The target is an anti-sigma factor antagonist from Chlamydia. Its site is a mostly helical surface where nonpolar side chains lie beside serines and positively charged residues.

Target sequence: MEWIAREYKNIFIVSLKGDMDAVTVPALEEFLTKSIAKGRVNVLLNMEKVFYMSSAGLRTLLSLAKLTQNHNGKLCICCLRDEVADIIRIAGLDKVITIRKAEQESFSDF

Starting minibinder, 67 residues: MSLEERFRAARRELKREVRERAGRFTPENFEYLLHFIDVLFNIAERDGTEDAAQDALDASLILASLR

Modelled complex:
Amino acid sequence: MEWIAREYKNIFIVSLKGDMDAVTVPALEEFLTKSIAKGRVNVLLNMEKVFYMSSAGLRTLLSLAKLTQNHNGKLCICCLRDEVADIIRIAGLDKVITIRKAEQESFSDF
Amino acid sequence: MSLEERFRAARRELKREVRERAGRFTPENFEYLLHFIDVLFNIAERDGTEDAAQDALDASLILASLR
Repeated sequence: MEWIAREYKNIFIVSLKGDMDAVTVPALEEFLTKSIAKGRVNVLLNMEKVFYMSSAGLRTLLSLAKLTQNHNGKLCICCLRDEVADIIRIAGLDKVITIRKAEQESFSDF
Repeated sequence: MSLEERFRAARRELKREVRERAGRFTPENFEYLLHFIDVLFNIAERDGTEDAAQDALDASLILASLR
């Protein structure tokens, strides 16, 4: 798994590439946890190039959503592929994480 | 304990705990939480790893805390 991070206004945008599973998520979680602790508490994950989501991936998304909330920020997700979107909706993450089709739609959520 | 037995036991125990605390949730959130516990454990069973049961348990607890 790879990612590219950038800032836009008060939003830390992280574009993910690859699978979210038990092998790949530890490094991503460590990176985002450190970024949030340094004040990047408004996080937008662009998941356009994420093709697979395991239980470890779901746990990681929820953990980061809780972490941003604890720092008075917010985690949002955009650009989900259909396969991953189905898992996320079935697992109920859309109840606790704001999900949009595109990055631009997400900017007003922060 | 086998991996399958771990999944069943963890799922059963978590659903029991949620039901014991039903008054802490709106009726809608209570039903969603019970449903999501089943979905998370089904995904974990698909993954089939020793850590997947713990991931499903942790995810379920985090989901319940985010309201």

Every structure and binding outcome here is computed rather than measured. Each mutant is made from, and compared with, the best design so far, called the template. The first template is the starting minibinder, which has no reliable placement on the target.

## Mutant 1

For V39W, in which direction does binding change?

Result: Downward; predicted binding deteriorates. Neither valine nor tryptophan at this helix 2 position gives a trustworthy complex, so contacts cannot explain the loss.

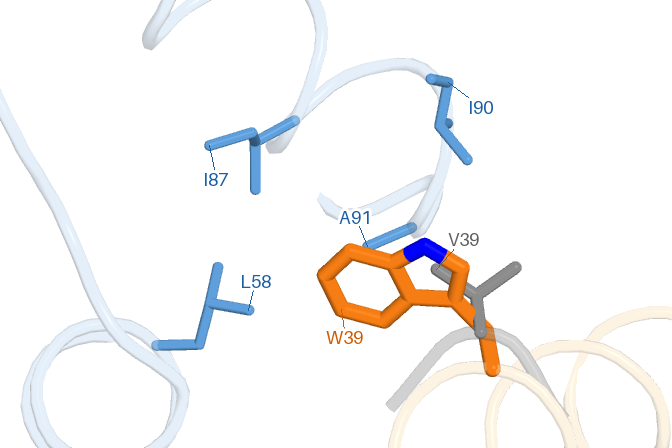
V39W near target Leu58, Ile87, Ile90 and Ala91, with the old side chain gray, the new orange and target residues blue. Each close-up shows one of several predicted models, with close polar atoms joined by dashes; the text follows the consensus of the predictions, so the two can differ.

## Mutant 2

Does L63I/L66N tend to improve or spoil binding?

Result: It is predicted to spoil it. Both swaps lie in helix 3, but the binder's placement stays uncertain, leaving the cause open.

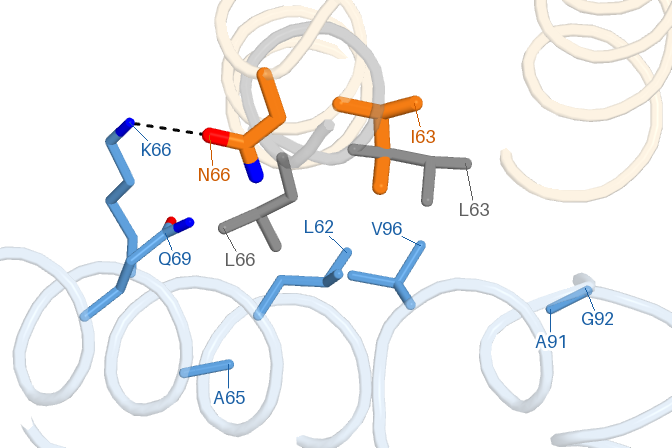
L63I/L66N near target Leu62, Ala65, Lys66 and Val96.

## Mutant 3

Does R67L strengthen or weaken the complex?

Result: It greatly strengthens the modelled complex and becomes the template. The binder now docks convincingly, although its terminal Leu67 only grazes target Val96. That contact hardly explains the gain; removing a positive charge near a positive surface may matter more.

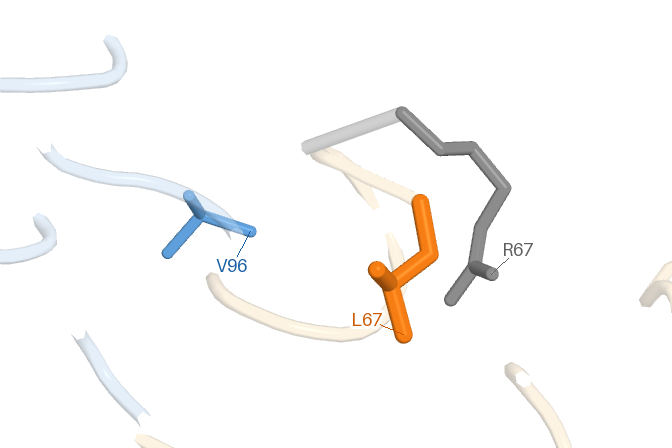
R67L beside target Val96.

## Mutant 4

What is the likely effect of D47E/D51Q?

Result: A predicted gain in binding, and both swaps are kept. In helix 2, binder Asp47 hydrogen-bonds to target Tyr52 and Ser55. The longer Glu47 keeps the bonds to Ser55's side chain and backbone, giving up Tyr52 to rest against target Ser54. In helix 3, binder Gln51 brushes target Ala22, whereas Asp51 has no lasting partner. Binder Asp55 also settles against target Ser55. Neither swap can be credited alone.

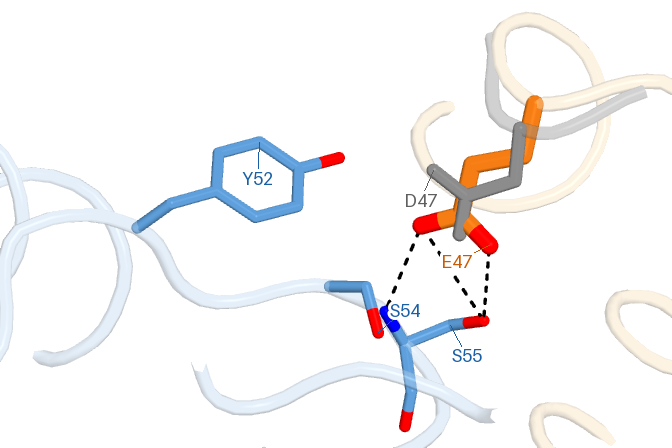
D47E with target Tyr52, Ser54 and Ser55.

## Mutant 5

For L40Q/D55Y, which way does binding move?

Result: Sharply downward in the prediction. Binder Leu40 lies against target Ser55 and Leu58, while polar Gln40 only skims Leu58 and Ala91. Binder Tyr55 spreads onto target Ala22 but forfeits aspartate's salt bridge to target Arg59. Binder Glu47, Ile62 and Leu63 also lose packing. Either swap could be responsible.

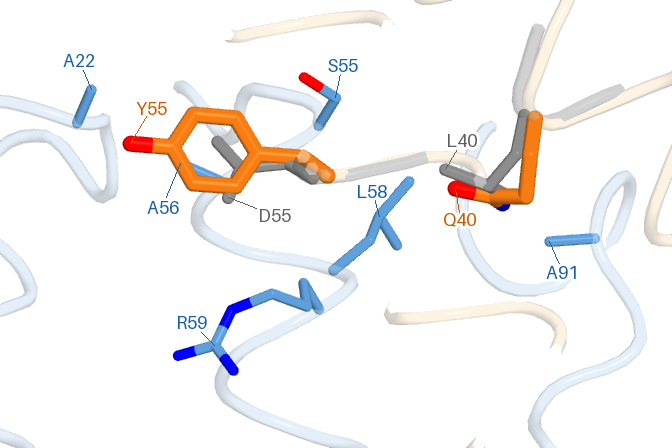
L40Q/D55Y with target Ala22, Ser55, Leu58 and Arg59.

## Mutant 6

Would D58E tend to improve or spoil binding?

Result: It seems to do neither in the model. Binder Glu58, in helix 3, adds a salt bridge to aspartate's packing against target Arg59. Binder Ile62 loses touch with that arginine, perhaps cancelling the benefit.

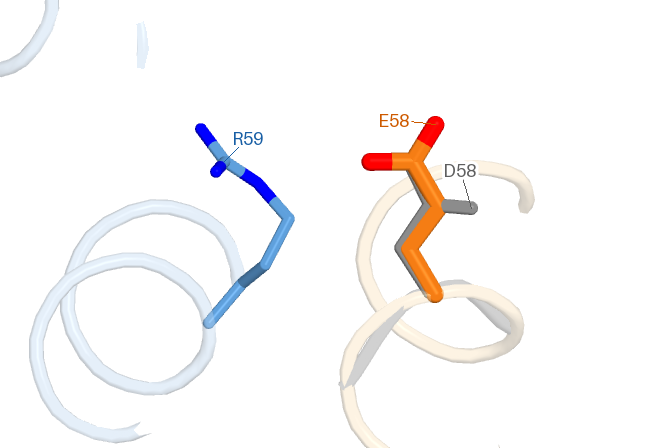
D58E beside target Arg59.

## Mutant 7

Does H35W/I62V strengthen or weaken the complex?

Result: It is predicted to do neither. Binder Trp35, like histidine, hydrogen-bonds to the backbone of target Ile90, plausibly through its ring NH. The smaller binder Val62 retains target Leu62 but lets go of Arg59 and Ser63, suggesting that those contacts are dispensable.

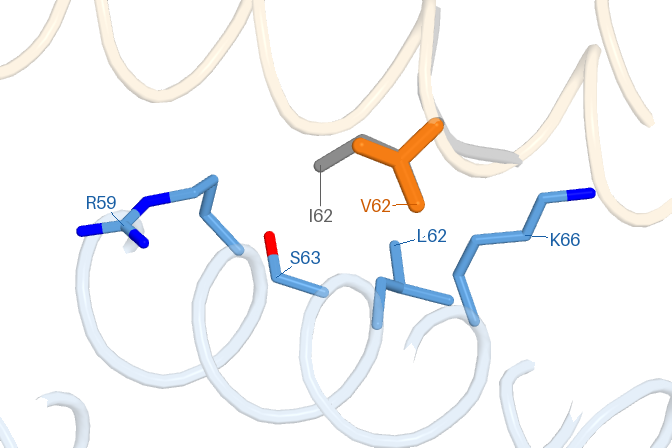
I62V with target Arg59, Leu62, Ser63 and Lys66.

## Mutant 8

What is the likely effect of D55G?

Result: A predicted loss in binding. Binder Asp55 sits against target Ser55 and Ala56 and pairs with Arg59; glycine scarcely reaches that arginine. The missing salt bridge, also absent with tyrosine, is a likely cause, and glycine may loosen helix 3 too.

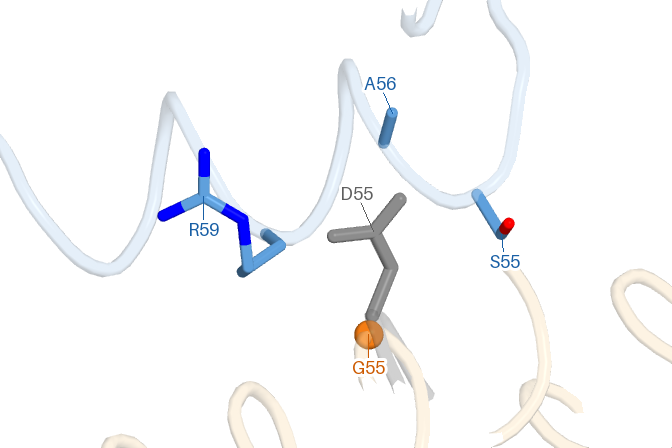
D55G with target Ser55, Ala56 and Arg59.

## Mutant 9

For A59E, in which direction does binding change?

Result: Steeply downward; predicted binding deteriorates badly. Binder Ala59, in helix 3, nestles against target Arg59, and with glutamate the binder has no dependable placement. Although the charges are complementary, there is probably no room for the longer side chain.

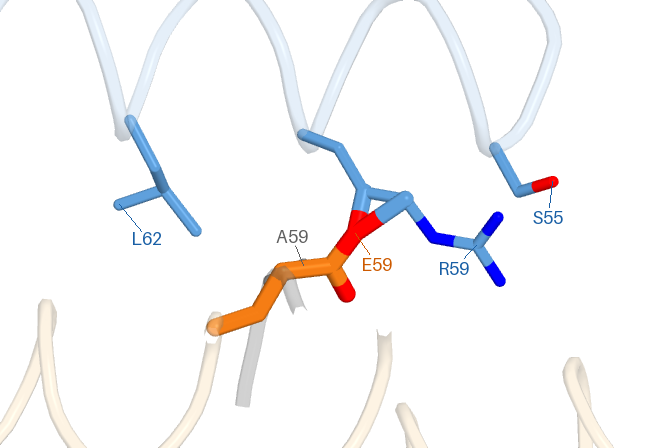
A59E near target Ser55, Arg59 and Leu62.

## Mutant 10

Does Q51A tend to improve or spoil binding?

Result: Neither, as modelled. Binder Gln51's faint contact with target Ala22 disappears with alanine, so it seems to contribute little. This hints that mutant 4 owes its gain to Glu47 or to removing Asp51.

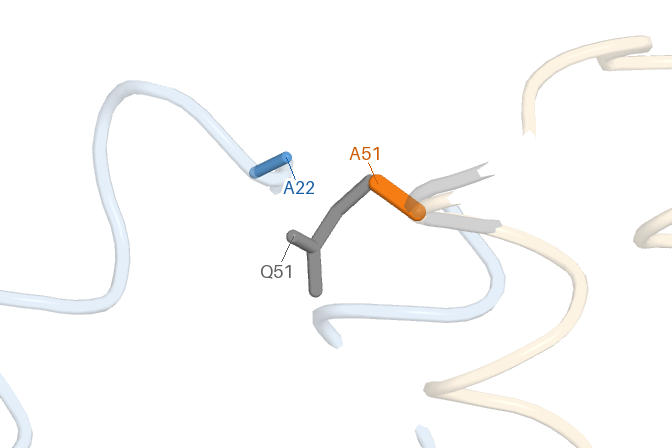
Q51A near target Ala22.

## Mutant 11

Does F36L/I43H strengthen or weaken the complex?

Result: It weakens the predicted complex. In helix 2, binder Phe36 covers target Leu62, Ala91 and Leu93, while leucine reaches only Ala91. Binder His43 keeps isoleucine's contact with target Ser55 and adds Leu58, Ile87 and a hydrogen bond to the Met53 backbone. Binder Tyr32 loses its bond to target Ala91. Lost aromatic packing may outweigh the additions, but the swaps are not tested separately.

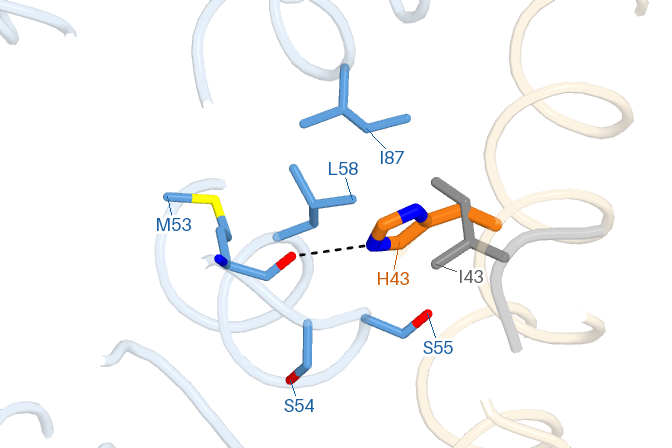
I43H with target Met53, Ser55, Leu58 and Ile87.

## Mutant 12

What is the likely effect of E28S/S65Q?

Result: No real change is predicted. Binder Ser28 drops glutamate's light touch on target Lys95, and binder Gln65 trades serine's hydrogen bond to target Lys66 for a glancing contact. These polar interactions may be worth little because water competes for them.

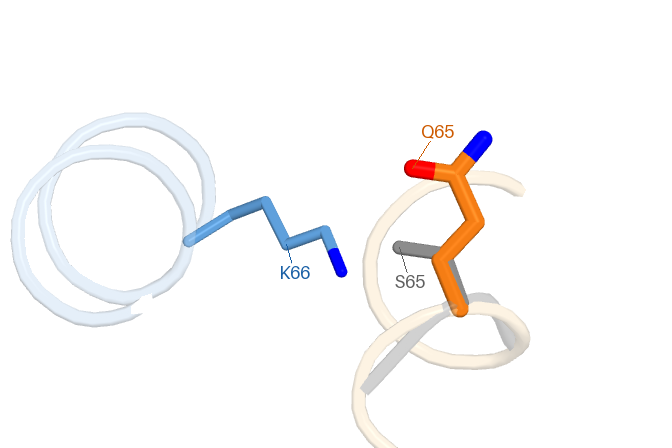
S65Q beside target Lys66.

## Mutant 13

For L40Y, which way does binding move?

Result: Downward; computed binding deteriorates. Binder Tyr40 keeps leucine's contact with target Ser55 but loses Leu58. Together with the glutamine variant, this suggests that the position suits a medium-sized aliphatic side chain.

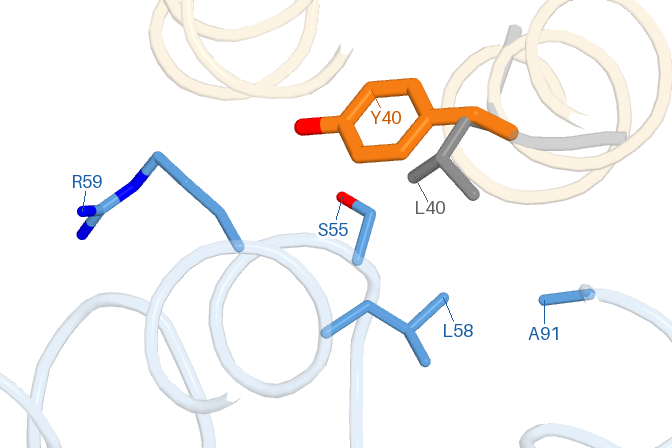
L40Y with target Ser55, Leu58, Arg59 and Ala91.

## Mutant 14

Would F36Y/I62L tend to improve or spoil binding?

Result: Neither, by prediction. Binder Tyr36 keeps target Ala91 but leaves Leu62 and Leu93 for Ile90, Gly92 and Lys95, while binder Tyr32 loses its bonds to the target backbone. Binder Leu62 preserves isoleucine's contacts and adds target Lys66. Gains and losses appear to balance.

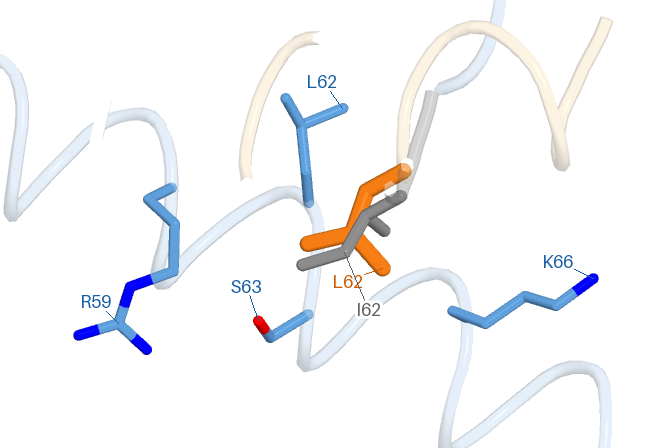
I62L with target Arg59, Leu62, Ser63 and Lys66.

## Mutant 15

Does L40I/A53L strengthen or weaken the complex?

Result: It strengthens the modelled complex, and both swaps enter the template. Binder Ile40 meets target Ser55 and Leu58 just as leucine does, and binder position 53 has no persistent target contact with either residue. The contacts do not explain the gain; a subtly better fit or a steadier helix 3 is possible.

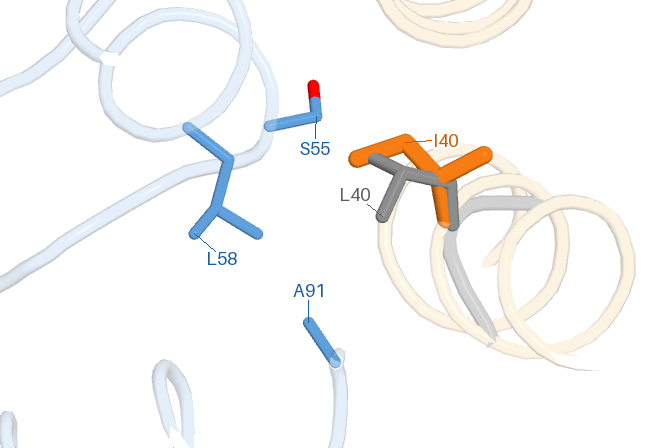
L40I with target Ser55, Leu58 and Ala91.

## Mutant 16

What is the likely effect of I62W/S65E?

Result: Likely no real change in predicted binding. Binder Trp62 retains isoleucine's partners and extends to target Lys66. Binder Glu65 keeps the backbone hydrogen bond to that lysine and also leans against it. Extra contact here apparently adds little.

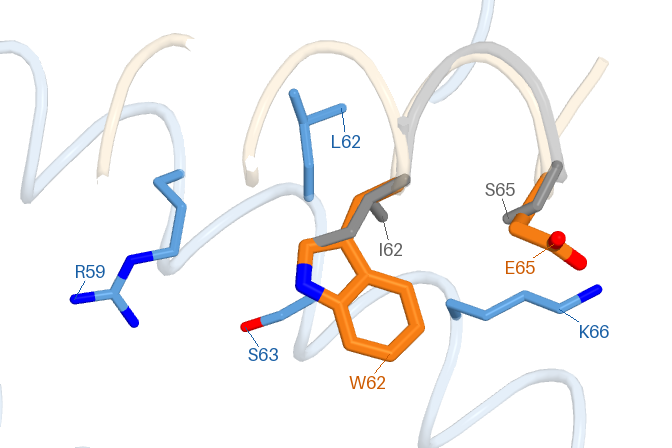
I62W/S65E with target Arg59, Leu62, Ser63 and Lys66.

## Mutant 17

For Y32F, in which direction does binding change?

Result: In neither direction, as computed. Without its hydroxyl, binder residue 32 loses its hydrogen bonds to the backbone of target Ala91 and Gly92, yet still lies against Gly92 and Lys95. The ring seems sufficient.

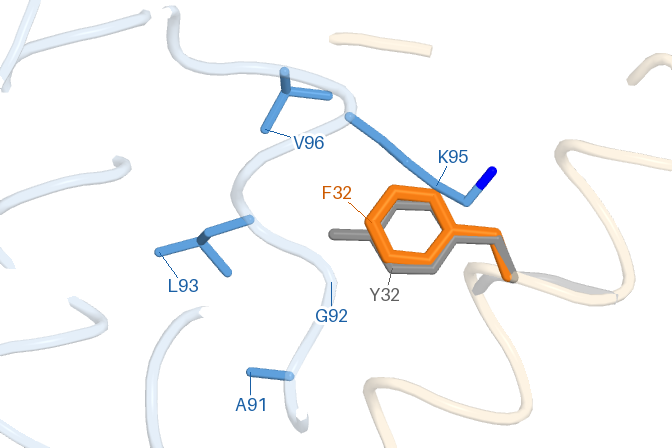
Y32F with target Ala91, Gly92 and Lys95.

## Mutant 18

Does I40L/E47Y tend to improve or spoil binding?

Result: It is predicted to spoil it severely. Binder Leu40 keeps isoleucine's partners, but Tyr47 loses glutamate's whole hold on target Ser54 and Ser55. Since Leu40 serves in earlier templates, E47Y is the likelier cause, though it is not tested alone.

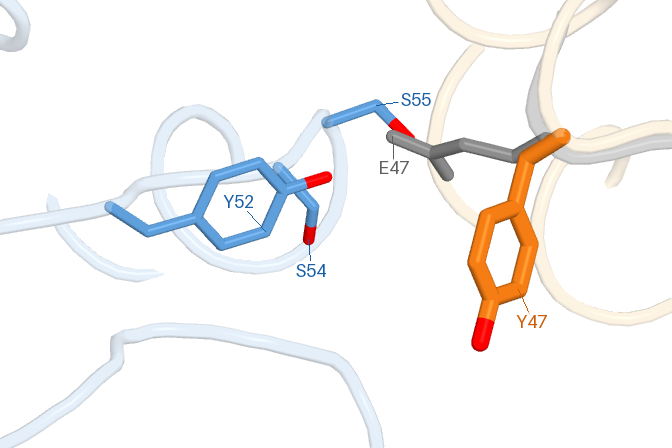
E47Y near target Tyr52, Ser54 and Ser55.

## What the target wants

The best design is mutant 15, which carries L40I/D47E/D51Q/A53L/R67L and is predicted to bind far better than the start.

Final sequence: MSLEERFRAARRELKREVRERAGRFTPENFEYLLHFIDVIFNIAEREGTEQALQDALDASLILASLL

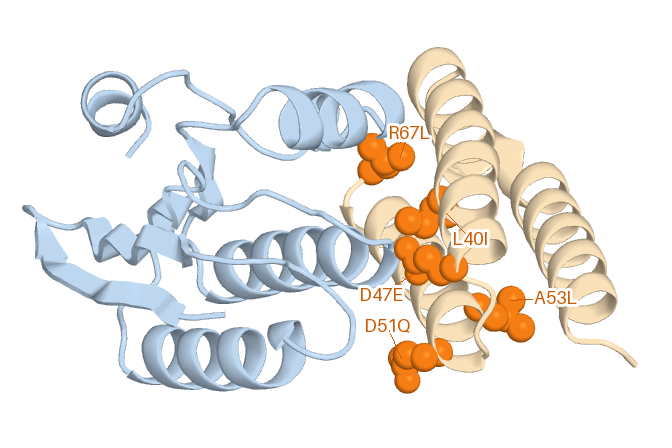
The final complex, with the target pale blue, the binder pale orange and side chains that differ from the start as orange spheres.

Along binder helix 2, the predictions favor an aromatic ring at 36 by target Ala91, another at 32 against target Gly92 and Lys95, and isoleucine or leucine at 40 against target Leu58. Glutamate at 47 supplies hydrogen bonds to target Ser55.

Along helix 3, they favor aspartate at 55 to pair with target Arg59 and a small alanine at 59 against the same arginine. Leucines at 63 and 66 cover the patch around target Val96, and leucine is much preferred to arginine at 67. Binder positions 28, 35, 51, 58, 62 and 65 tolerate the alternatives tried in the neutral mutants.

The predictions argue against tryptophan at binder position 39, tyrosine at 40, glycine at 55 and, especially, glutamate at 59. With less certainty, because the swaps come in pairs, they also disfavor losing the ring at 36, placing glutamine at 40, or replacing the acid at 47 or 55 with tyrosine.